# A helical minibinder against a TetR/AcrR family regulator

The starting design was a 69-residue minibinder, two helices joined by a loop, laid against a mostly helical face of a TetR/AcrR family transcriptional regulator from Alphaproteobacteria.

Target sequence: MSEARRGRPIQYDPEVALQRARDVFWLTGFAASSLDALSAATGMNRPSLFGAFGNKEELYIATLERYRDESVDALRDMLSGAQSLRVELAEVYEKSTDFYLASNEAARGCLLIGTASVEAPHRPAVQRVLAESLGAFNAVIEARMQKAINDGEISSRTDAGALASVASAVLHSLAVRARAGATRHELDQLSKTAVELLCGPIDPGE

Starting binder: SSSRKNSFLFFQLMAQMQKINDILDKLIEAFKKNGGNVQSPEVRRLMRELQKAVKEYDAILDKIAEKSQ

Here is the predicted structure of the unmutated complex.
């Protein structure tokens, strides 16, 4: 009848808990995210939180690593080579913009660029994850640029690494601008310009 | 490779991103002003500036990646 005192202890789903902790860090950053806010968001008391994920920094690193892995997988899927580079790159920017603007509140941008860059100078573990993540994103894009060059989609006179660096910089710029309050329209303007610059004209009249 | 983290490298990286954003703003405006023509002299000049700034960004990122090993 009544759940008087303890019919069942409160249980957590590690995946859901990590996601909810991630969202707290995403909104307020590492330093401003209190253990009380993390406990409330995850539904886990402090001993349970520490038992599952370790201290606050270890929890934050876990959210960054999950974000990195999911982002790398998403990039790899969109840049599969099944469609032209122009189409696939436009999709990367469109979906990334959707992702950076997705929130009930202000646009949250990128967890890595938006929050980890503040912590990295003072926290070696955060610096490592941030550097590895940026490198991993760039590597996926570079492989796609190289394929586009090999397939004749873009000029072989350009370096795949150079194109990937520009494409990555645009991606990071979208994240920064979204967190700073840029509108969807403004982000779309940047995205369209970037695609034209990176993919060039199909044929300027020839 | 176990050298102390250089907070100056991350400061440089963020400052370089701001420079890149400034160039991107100019590119968006120039692209629209020139009717979407990527071959226009103004757009091409700004694209060269962007490529140079991004190459510098990459060099800073590479240094950070080396220290994270």
């Amino acid at each position: 009848m009544s759940e008087a005192r303890r019919g069942r202890p409160i249980q957590y789903d590690p995946e859901v808990a990590l996601q909810r902790a991630r969202d707290v860090f995403w909104l307020t950053g590492f330093a401003a995210s209190s253990l009380d806010a993390l406990s409330a968001a995850t539904g886990m008391n402090r001993p349970s939180l520490f038992g599952a994920f370790g201290n606050k920094e270890e929890l934050y690193i876990a959210t960054l690593e999950r974000y990195r892995d999911e982002s790398v997988d998403a990039l790899r899927d969109m840049l599969s080579g099944a469609q032209s580079l122009r189409v696939e790159l436009a999709e990367v920017y469109e979906k990334s913009t959707d992702f950076y603007l997705a929130s009930n509140e202000a646009a949250r941008g990128c967890l890595l660029i938006g929050t980890a860059s503040v912590e990295a100078p003072h926290r070696p573990a955060v610096q490592r994850v941030l550097a590895e993540s940026l490198g991993a994103f760039n590597a996926v894009i570079e492989a796609r640029m190289q394929k586009a060059i090999n397939d004749g989609e873009i000029s072989s006179r350009t370096d795949a690494g150079a194109l990937a660096s520009v494409a990555s910089a645009v991606l990071h710029s979208l994240a920064v601008r979204a967190r700073a309050g840029a509108t969807r329209h403004e982000l779309d303007q940047l995205s369209k310009t970037a695609v034209e610059l990176l993919c060039g004209p199909i044929d300027p009249g020839e | 490779s176990s050298s102390r983290k250089n907070s100056f490298l991350f400061f440089q990286l963020m400052a370089q991103m701001q420079k890149i954003n400034d160039i991107l703003d100019k590119l968006i405006e120039a692209f629209k002003k020139n009717g979407g023509n990527v071959q226009s002299p103004e757009v091409r000049r700004l694209m060269r500036e962007l490529q140079k700034a991004v190459k510098e960004y990459d060099a800073i990122l590479d240094k950070i990646a080396e220290k994270s090993q």

The binder's first helix ran from F10, beside the target's P121, to F31, against the target's T193 and E196. Midway along, its N21 and D25 made polar contacts with the target's S173 and R177. The second helix came back past the target's L197, S165 and L134. Residues numbered above 100 all belong to the target.

The structures were computed rather than measured, so every effect on binding described here is a prediction.

## K32R

With K32R, the target was predicted to be held about as tightly as before. The binder's K32, on the first helix, only grazed the target's Q189, and arginine found no lasting partner. Exchanging one positive side chain for another at the rim apparently mattered little, and the starting design remained the current lead.

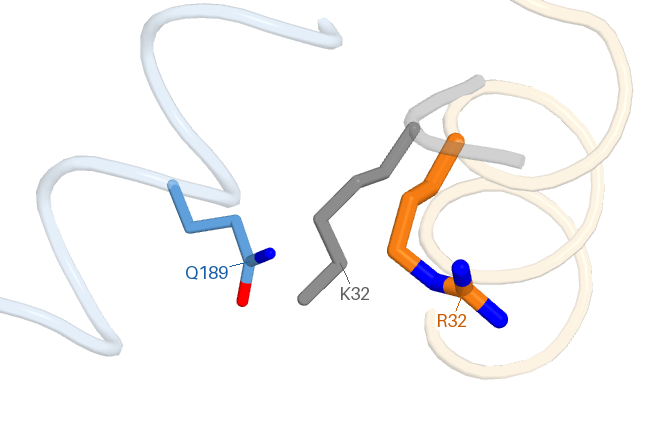
K32R beside the target's Q189, with the old side chain gray, the new one orange and target residues blue. Throughout, dashed lines are the polar contacts of just the one model drawn; the text counts only contacts that most of the models share.

## N21L

The next design carried N21L, and its predicted affinity fell. The binder's N21 had made a hydrogen bond to the target's S173 and a backbone hydrogen bond with R177. Leucine kept the backbone interaction but merely rested against S173. It is close to asparagine in size, so the likely cost was leaving the serine hydroxyl without its polar partner. Asparagine stayed.

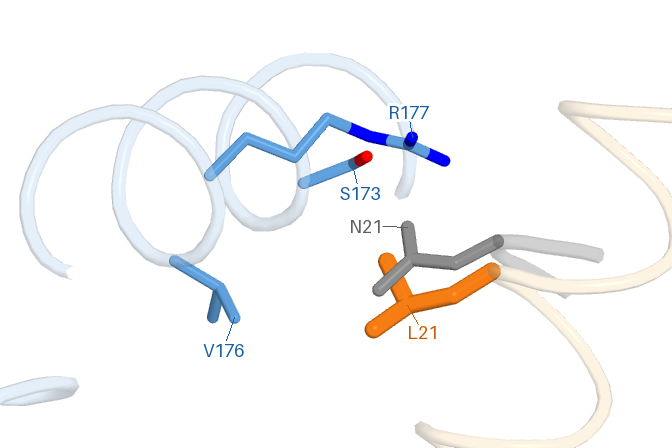
N21L with the target's S173, V176 and R177.

## F10I/D25K

The modelled effect of F10I/D25K on binding was strongly detrimental. The binder's F10 had spread across the target's A120, P121, Q127 and L130, whereas isoleucine reached only P121. Lysine at 25 gave up the salt bridge to the target's R177 and put like charges near each other. Either replacement could have done the damage, and this design could not separate them. Both were dropped.

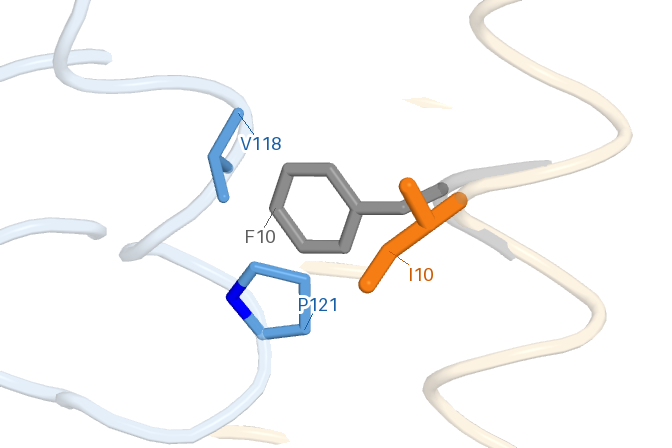
F10I with the target's V118 and P121, the old binder laid onto the new pose.

## A65Q

With A65Q, the target was expected to be held more tightly. Near the end of the binder's second helix, A65 hardly reached the target's A131, while the longer glutamine settled against it. Glutamine suits a helix and can cover a small hydrophobic spot while keeping a polar tip, which probably helped at this edge of the interface. This design became the current lead.

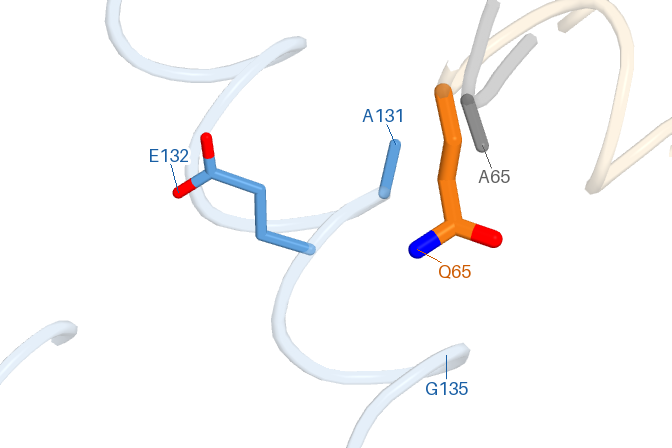
A65Q with the target's A131, E132 and G135.

## F10L

When the binder was modified by F10L, its computed affinity fell sharply. In the current lead, F10 lay against the target's A120, Q127 and L130. Leucine kept A120 and Q127 and picked up P121, but lost L130. Its shorter, forked side chain may have fitted this patch poorly despite being hydrophobic. It was not kept.

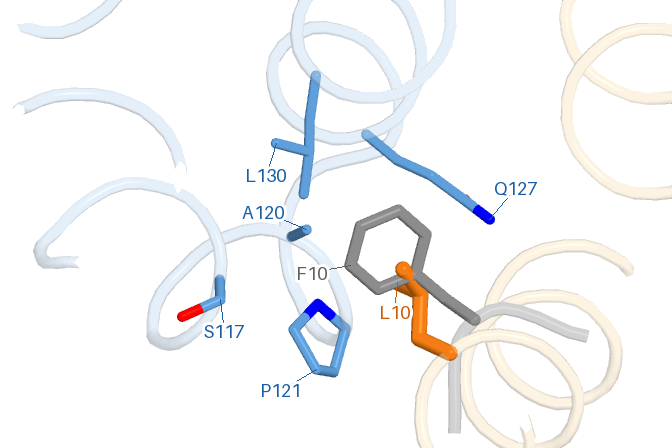
F10L with the target's S117, A120, P121, Q127 and L130.

## D25A

The predicted effect of D25A was a large loss of binding. Alanine removed the binder's salt bridge to the target's R177 and left only a glancing contact. Since alanine is comfortable in a helix, the missing carboxylate was the likely cause. That also fitted the F10I/D25K result, without clearing isoleucine of a share in it. D25 was retained.

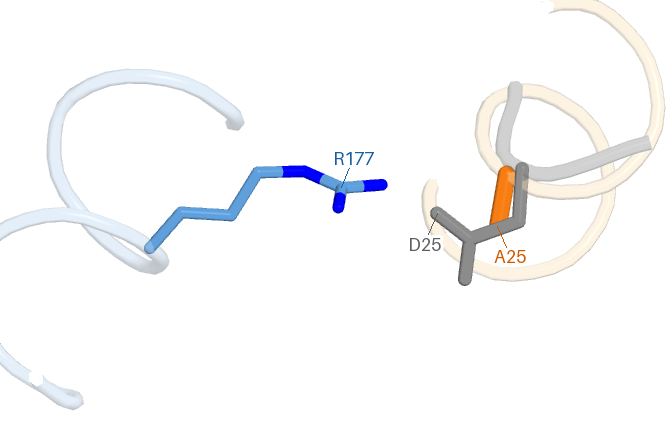
D25A beside the target's R177.

## D58E

With D58E, the target was predicted to be held more weakly. Both acids, on the binder's second helix, formed a hydrogen bond to the target's S165. Elsewhere the binder's L61 lost the target's A131, while its N6, N21 and I28 gained contacts with P121, R177 and T193, respectively. The extra methylene may have shifted how the helices sat, but the contacts gave no clear explanation. Aspartate stayed.

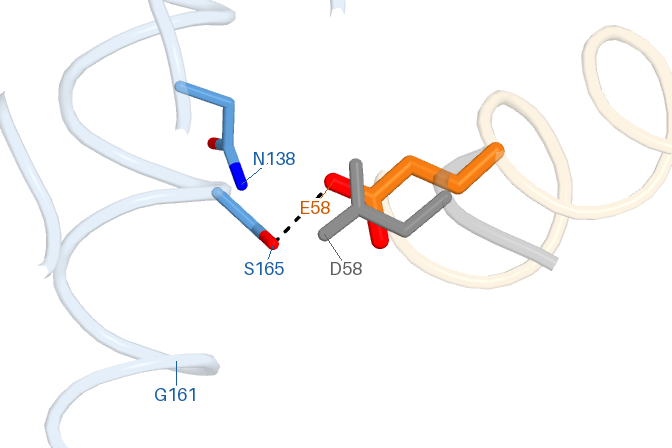
D58E with the target's N138, G161 and S165.

## F31S/D58T

The binder next took F31S/D58T, and its modelled affinity dropped steeply. Its F31 ring had covered the target's T193 and E196, whereas serine scarcely reached T193. Threonine at 58 preserved the hydrogen bond to the target's S165. Losing the ring was the more visible change, but D58E had shown that keeping this bond was no guarantee, so neither replacement could be singled out. The pair was discarded.

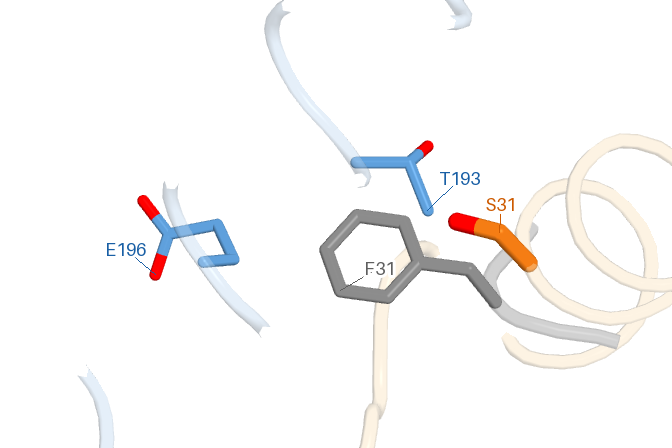
F31S with the target's T193 and E196.

## F10M

The computed effect of F10M on binding was favorable. Methionine traded the phenylalanine's contact with the target's L130 for one with P121, keeping A120 and Q127, and the binder's M17 gained the target's I113. Leucine had touched the same residues from position 10 and fared badly, so the identity of the partners did not explain the difference. A long, flexible, unbranched chain may have followed the surface better than either the rigid ring or a shorter, branched one. This design, with A65Q and F10M, became the current lead.

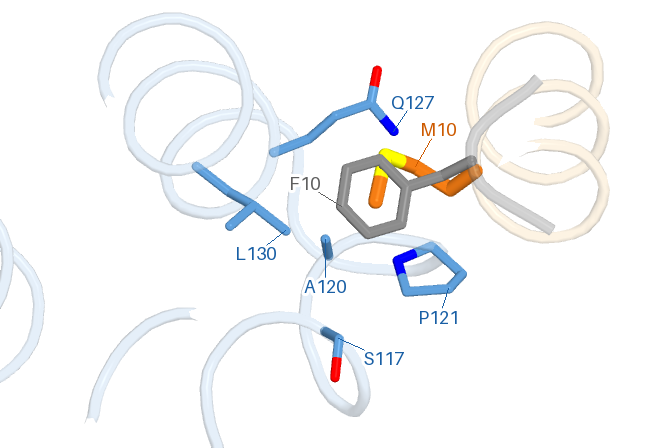
F10M with the target's S117, A120, P121, Q127 and L130.

## I28V/M47F

With I28V/M47F, the target was expected to be held more tightly. Valine at 28 kept the isoleucine's contact with the target's L190 and added T193. On the second helix, phenylalanine at 47 stayed against the target's L197 but gave up the methionine's contact with V166. The binder's M17 also moved from the target's I113 to H172 and S173. Trimming one hydrophobic side chain while enlarging another may have seated the helices better, though neither was tested alone. Both joined the current lead.

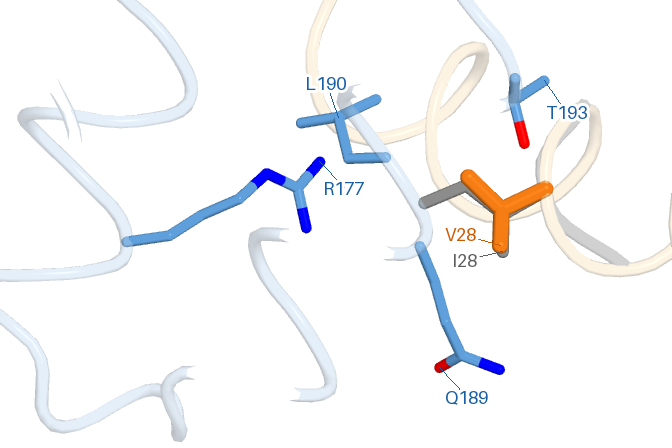
I28V with the target's R177, Q189, L190 and T193.

## L61V

After L61V, the binder's predicted affinity held steady. Valine touched the target's A131 and L134 just as leucine had. Nearby, the binder's V54 reached the target's A169, its I64 reached A131, and its D58 gained a hydrogen bond to N138. These gains may have offset the smaller side chain, but brought no net advantage, so leucine stayed.

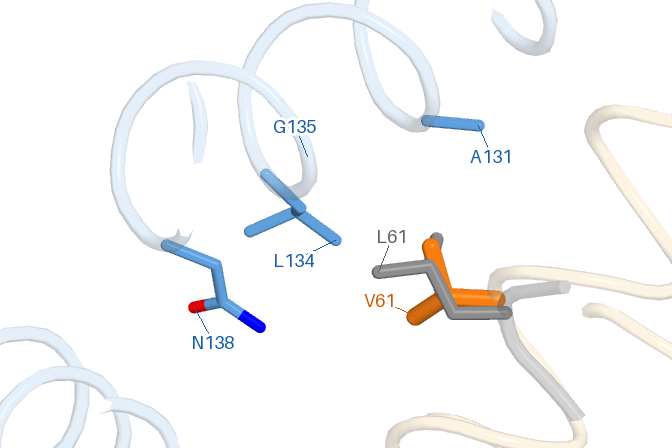
L61V with the target's A131, L134, G135 and N138.

## S68L

The modelled effect of S68L was neutral. The binder's S68 only brushed the target's Q127 and R128, while leucine lay against both and made a backbone hydrogen bond with R128. Helix ends tend to fray, which may be why extra contact at the penultimate residue earned nothing. The current lead was unchanged.

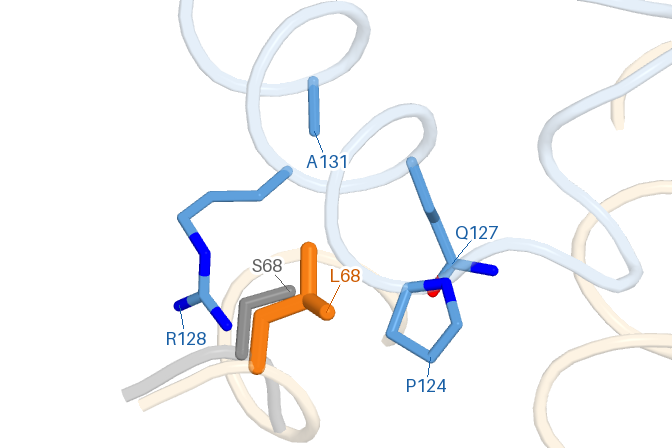
S68L with the target's P124, Q127, R128 and A131.

## S7K

With S7K, the target was predicted to be held about equally tightly. Early in the first helix, the binder's S7 made a hydrogen bond to the backbone of the target's P121. Lysine instead lay along P121 and H122, apparently exchanging a small polar interaction for surface contact of similar worth. Serine was kept.

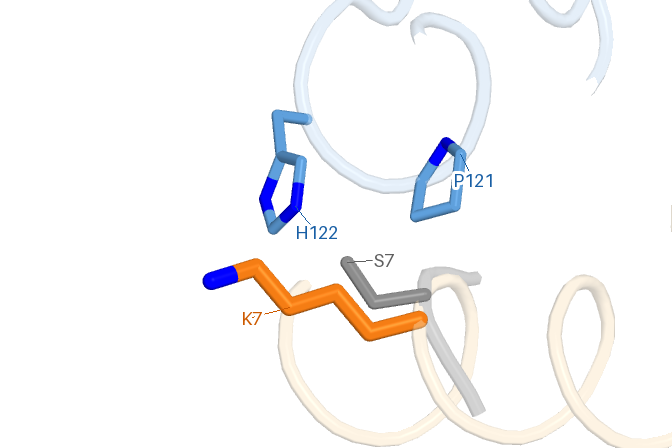
S7K with the target's P121 and H122.

## G36E

The binder's loop was modified by G36E, and computed affinity stayed about level. Glycine had no regular partner on the target, whereas glutamate formed a salt bridge with the target's K192. An ion pair at the rim competes with water and must restrain flexible side chains, so it plausibly added little. It was not carried forward.

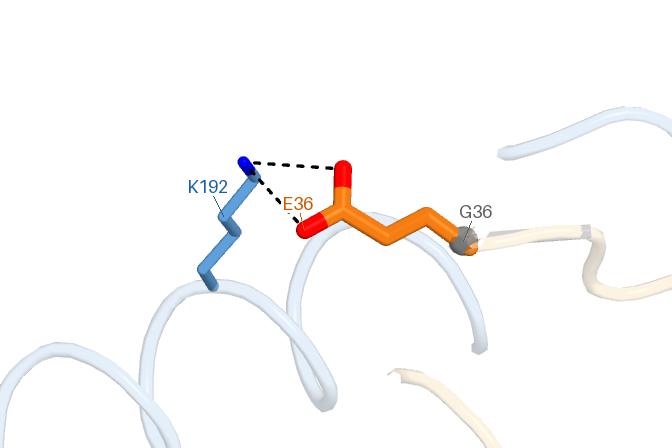
G36E beside the target's K192.

## M17F/L61M

The predicted effect of M17F/L61M on binding was neutral. Phenylalanine at 17 kept the methionine's contacts with the target's H172 and S173 and extended to V176. Methionine at 61 met the target's A131 and L134, as leucine had. Both sites seemed to accept other hydrophobic shapes, although opposing effects could have cancelled. Neither replacement was adopted.

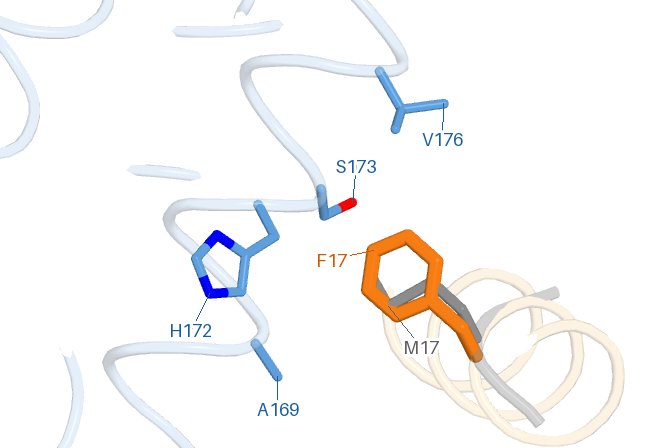
M17F with the target's A169, H172, S173 and V176.

## F31Y

With F31Y, the target was expected to be held much as before. Tyrosine lay over the target's T193 and E196 just as the binder's phenylalanine had, and its hydroxyl found no new partner. The shared ring presumably did the work, and F31 stayed.

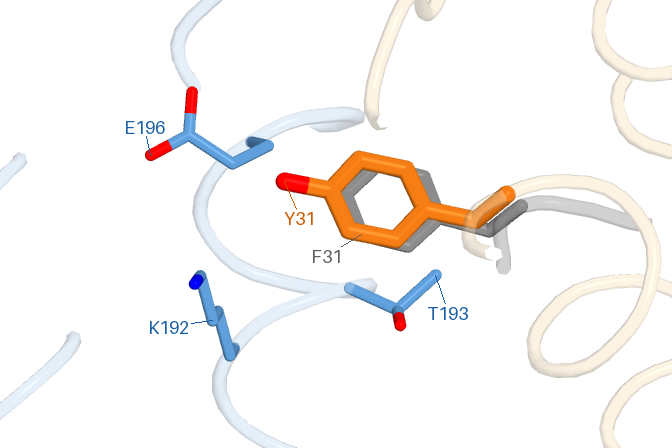
F31Y with the target's K192, T193 and E196.

## L24E

The binder then took L24E, and its modelled affinity held steady. Leucine had touched the target's V170 and L190. Glutamate kept L190 and lost V170, but made a hydrogen bond to S173 and a salt bridge with R177. The binder's M17 lost the target's H172 and S173, while its V28 and V54 gained Q189 and A169, respectively. The new polar bonds probably just repaid the lost packing and the cost of partly burying a charge. Leucine was retained.

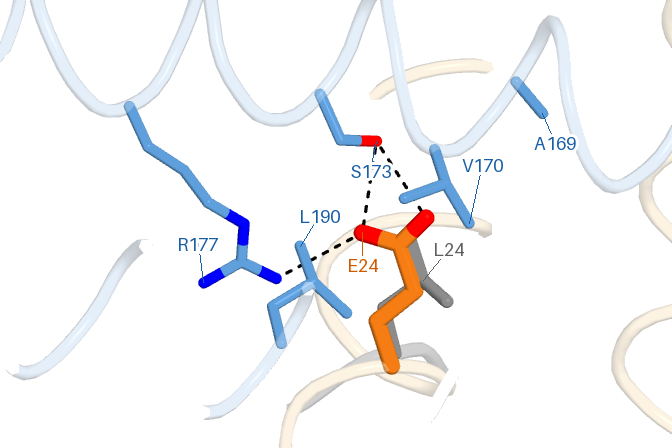
L24E with the target's A169, V170, S173, R177 and L190.

## L27W

The computed effect of L27W on binding was strongly detrimental. The binder's L27 had rested against the target's L197. Tryptophan touched T193 and A194 as well, but farther along the helix the binder's M17 lost the target's S173. The bulky indole may have wedged the helix away from its best position despite touching more of the target locally. It was not kept.

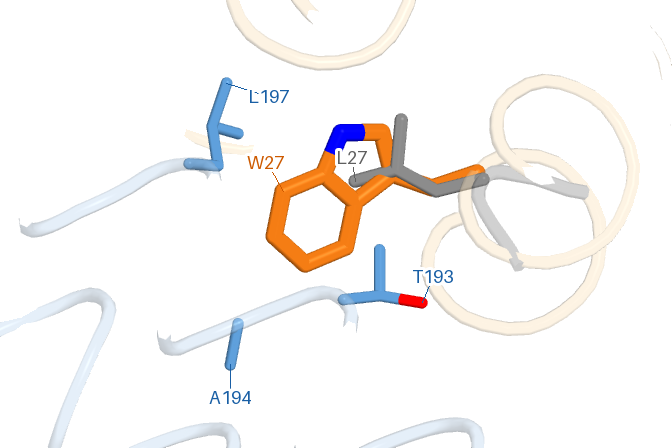
L27W with the target's T193, A194 and L197.

## The resulting design

The best design overall carried F10M/I28V/M47F/A65Q and was predicted to bind far better than the start, with a confidently modelled interface.

Final binder: SSSRKNSFLMFQLMAQMQKINDILDKLVEAFKKNGGNVQSPEVRRLFRELQKAVKEYDAILDKIQEKSQ

In this complex the binder's M10 lay against the target's A120, P121 and L130, and its Q65 both touched the target's A131 and made a hydrogen bond to that residue's backbone.

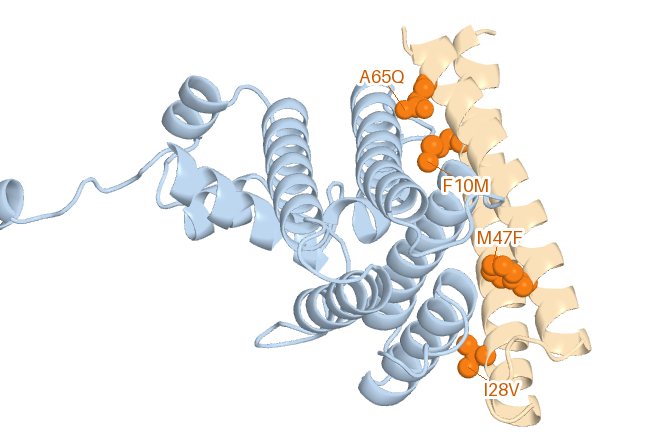
The whole final complex, with the target pale blue, the binder pale orange and the side chains that differ from the start as orange spheres.

## What this target wants from a binder

The predictions favored a polar center with well-fitted hydrophobic side chains on either side. At the center, they favored binder D25 paired with the target's R177, and N21 bonded to the target's S173. On the second helix, they preferred aspartate to glutamate at 58, opposite the target's S165, and glutamine to alanine at 65, against the target's A131.

Beside the target's P121, methionine was the best residue tried at binder position 10, ahead of phenylalanine and well ahead of leucine. Toward the other end, the models favored leucine at 27 against the target's L197, V28 and F47 as a pair, and an aromatic ring at 31 over the target's T193 and E196. Position 61 tolerated a smaller hydrophobic residue, and position 24 accepted a glutamate that found polar partners.

The predictions argued against removing the charge at 25, making 21 nonpolar, placing a short branched chain at 10 or crowding 27 with tryptophan. Replacements at binder positions 7, 32, 36 and 68 left predicted binding about level, even where they added contacts around the rim.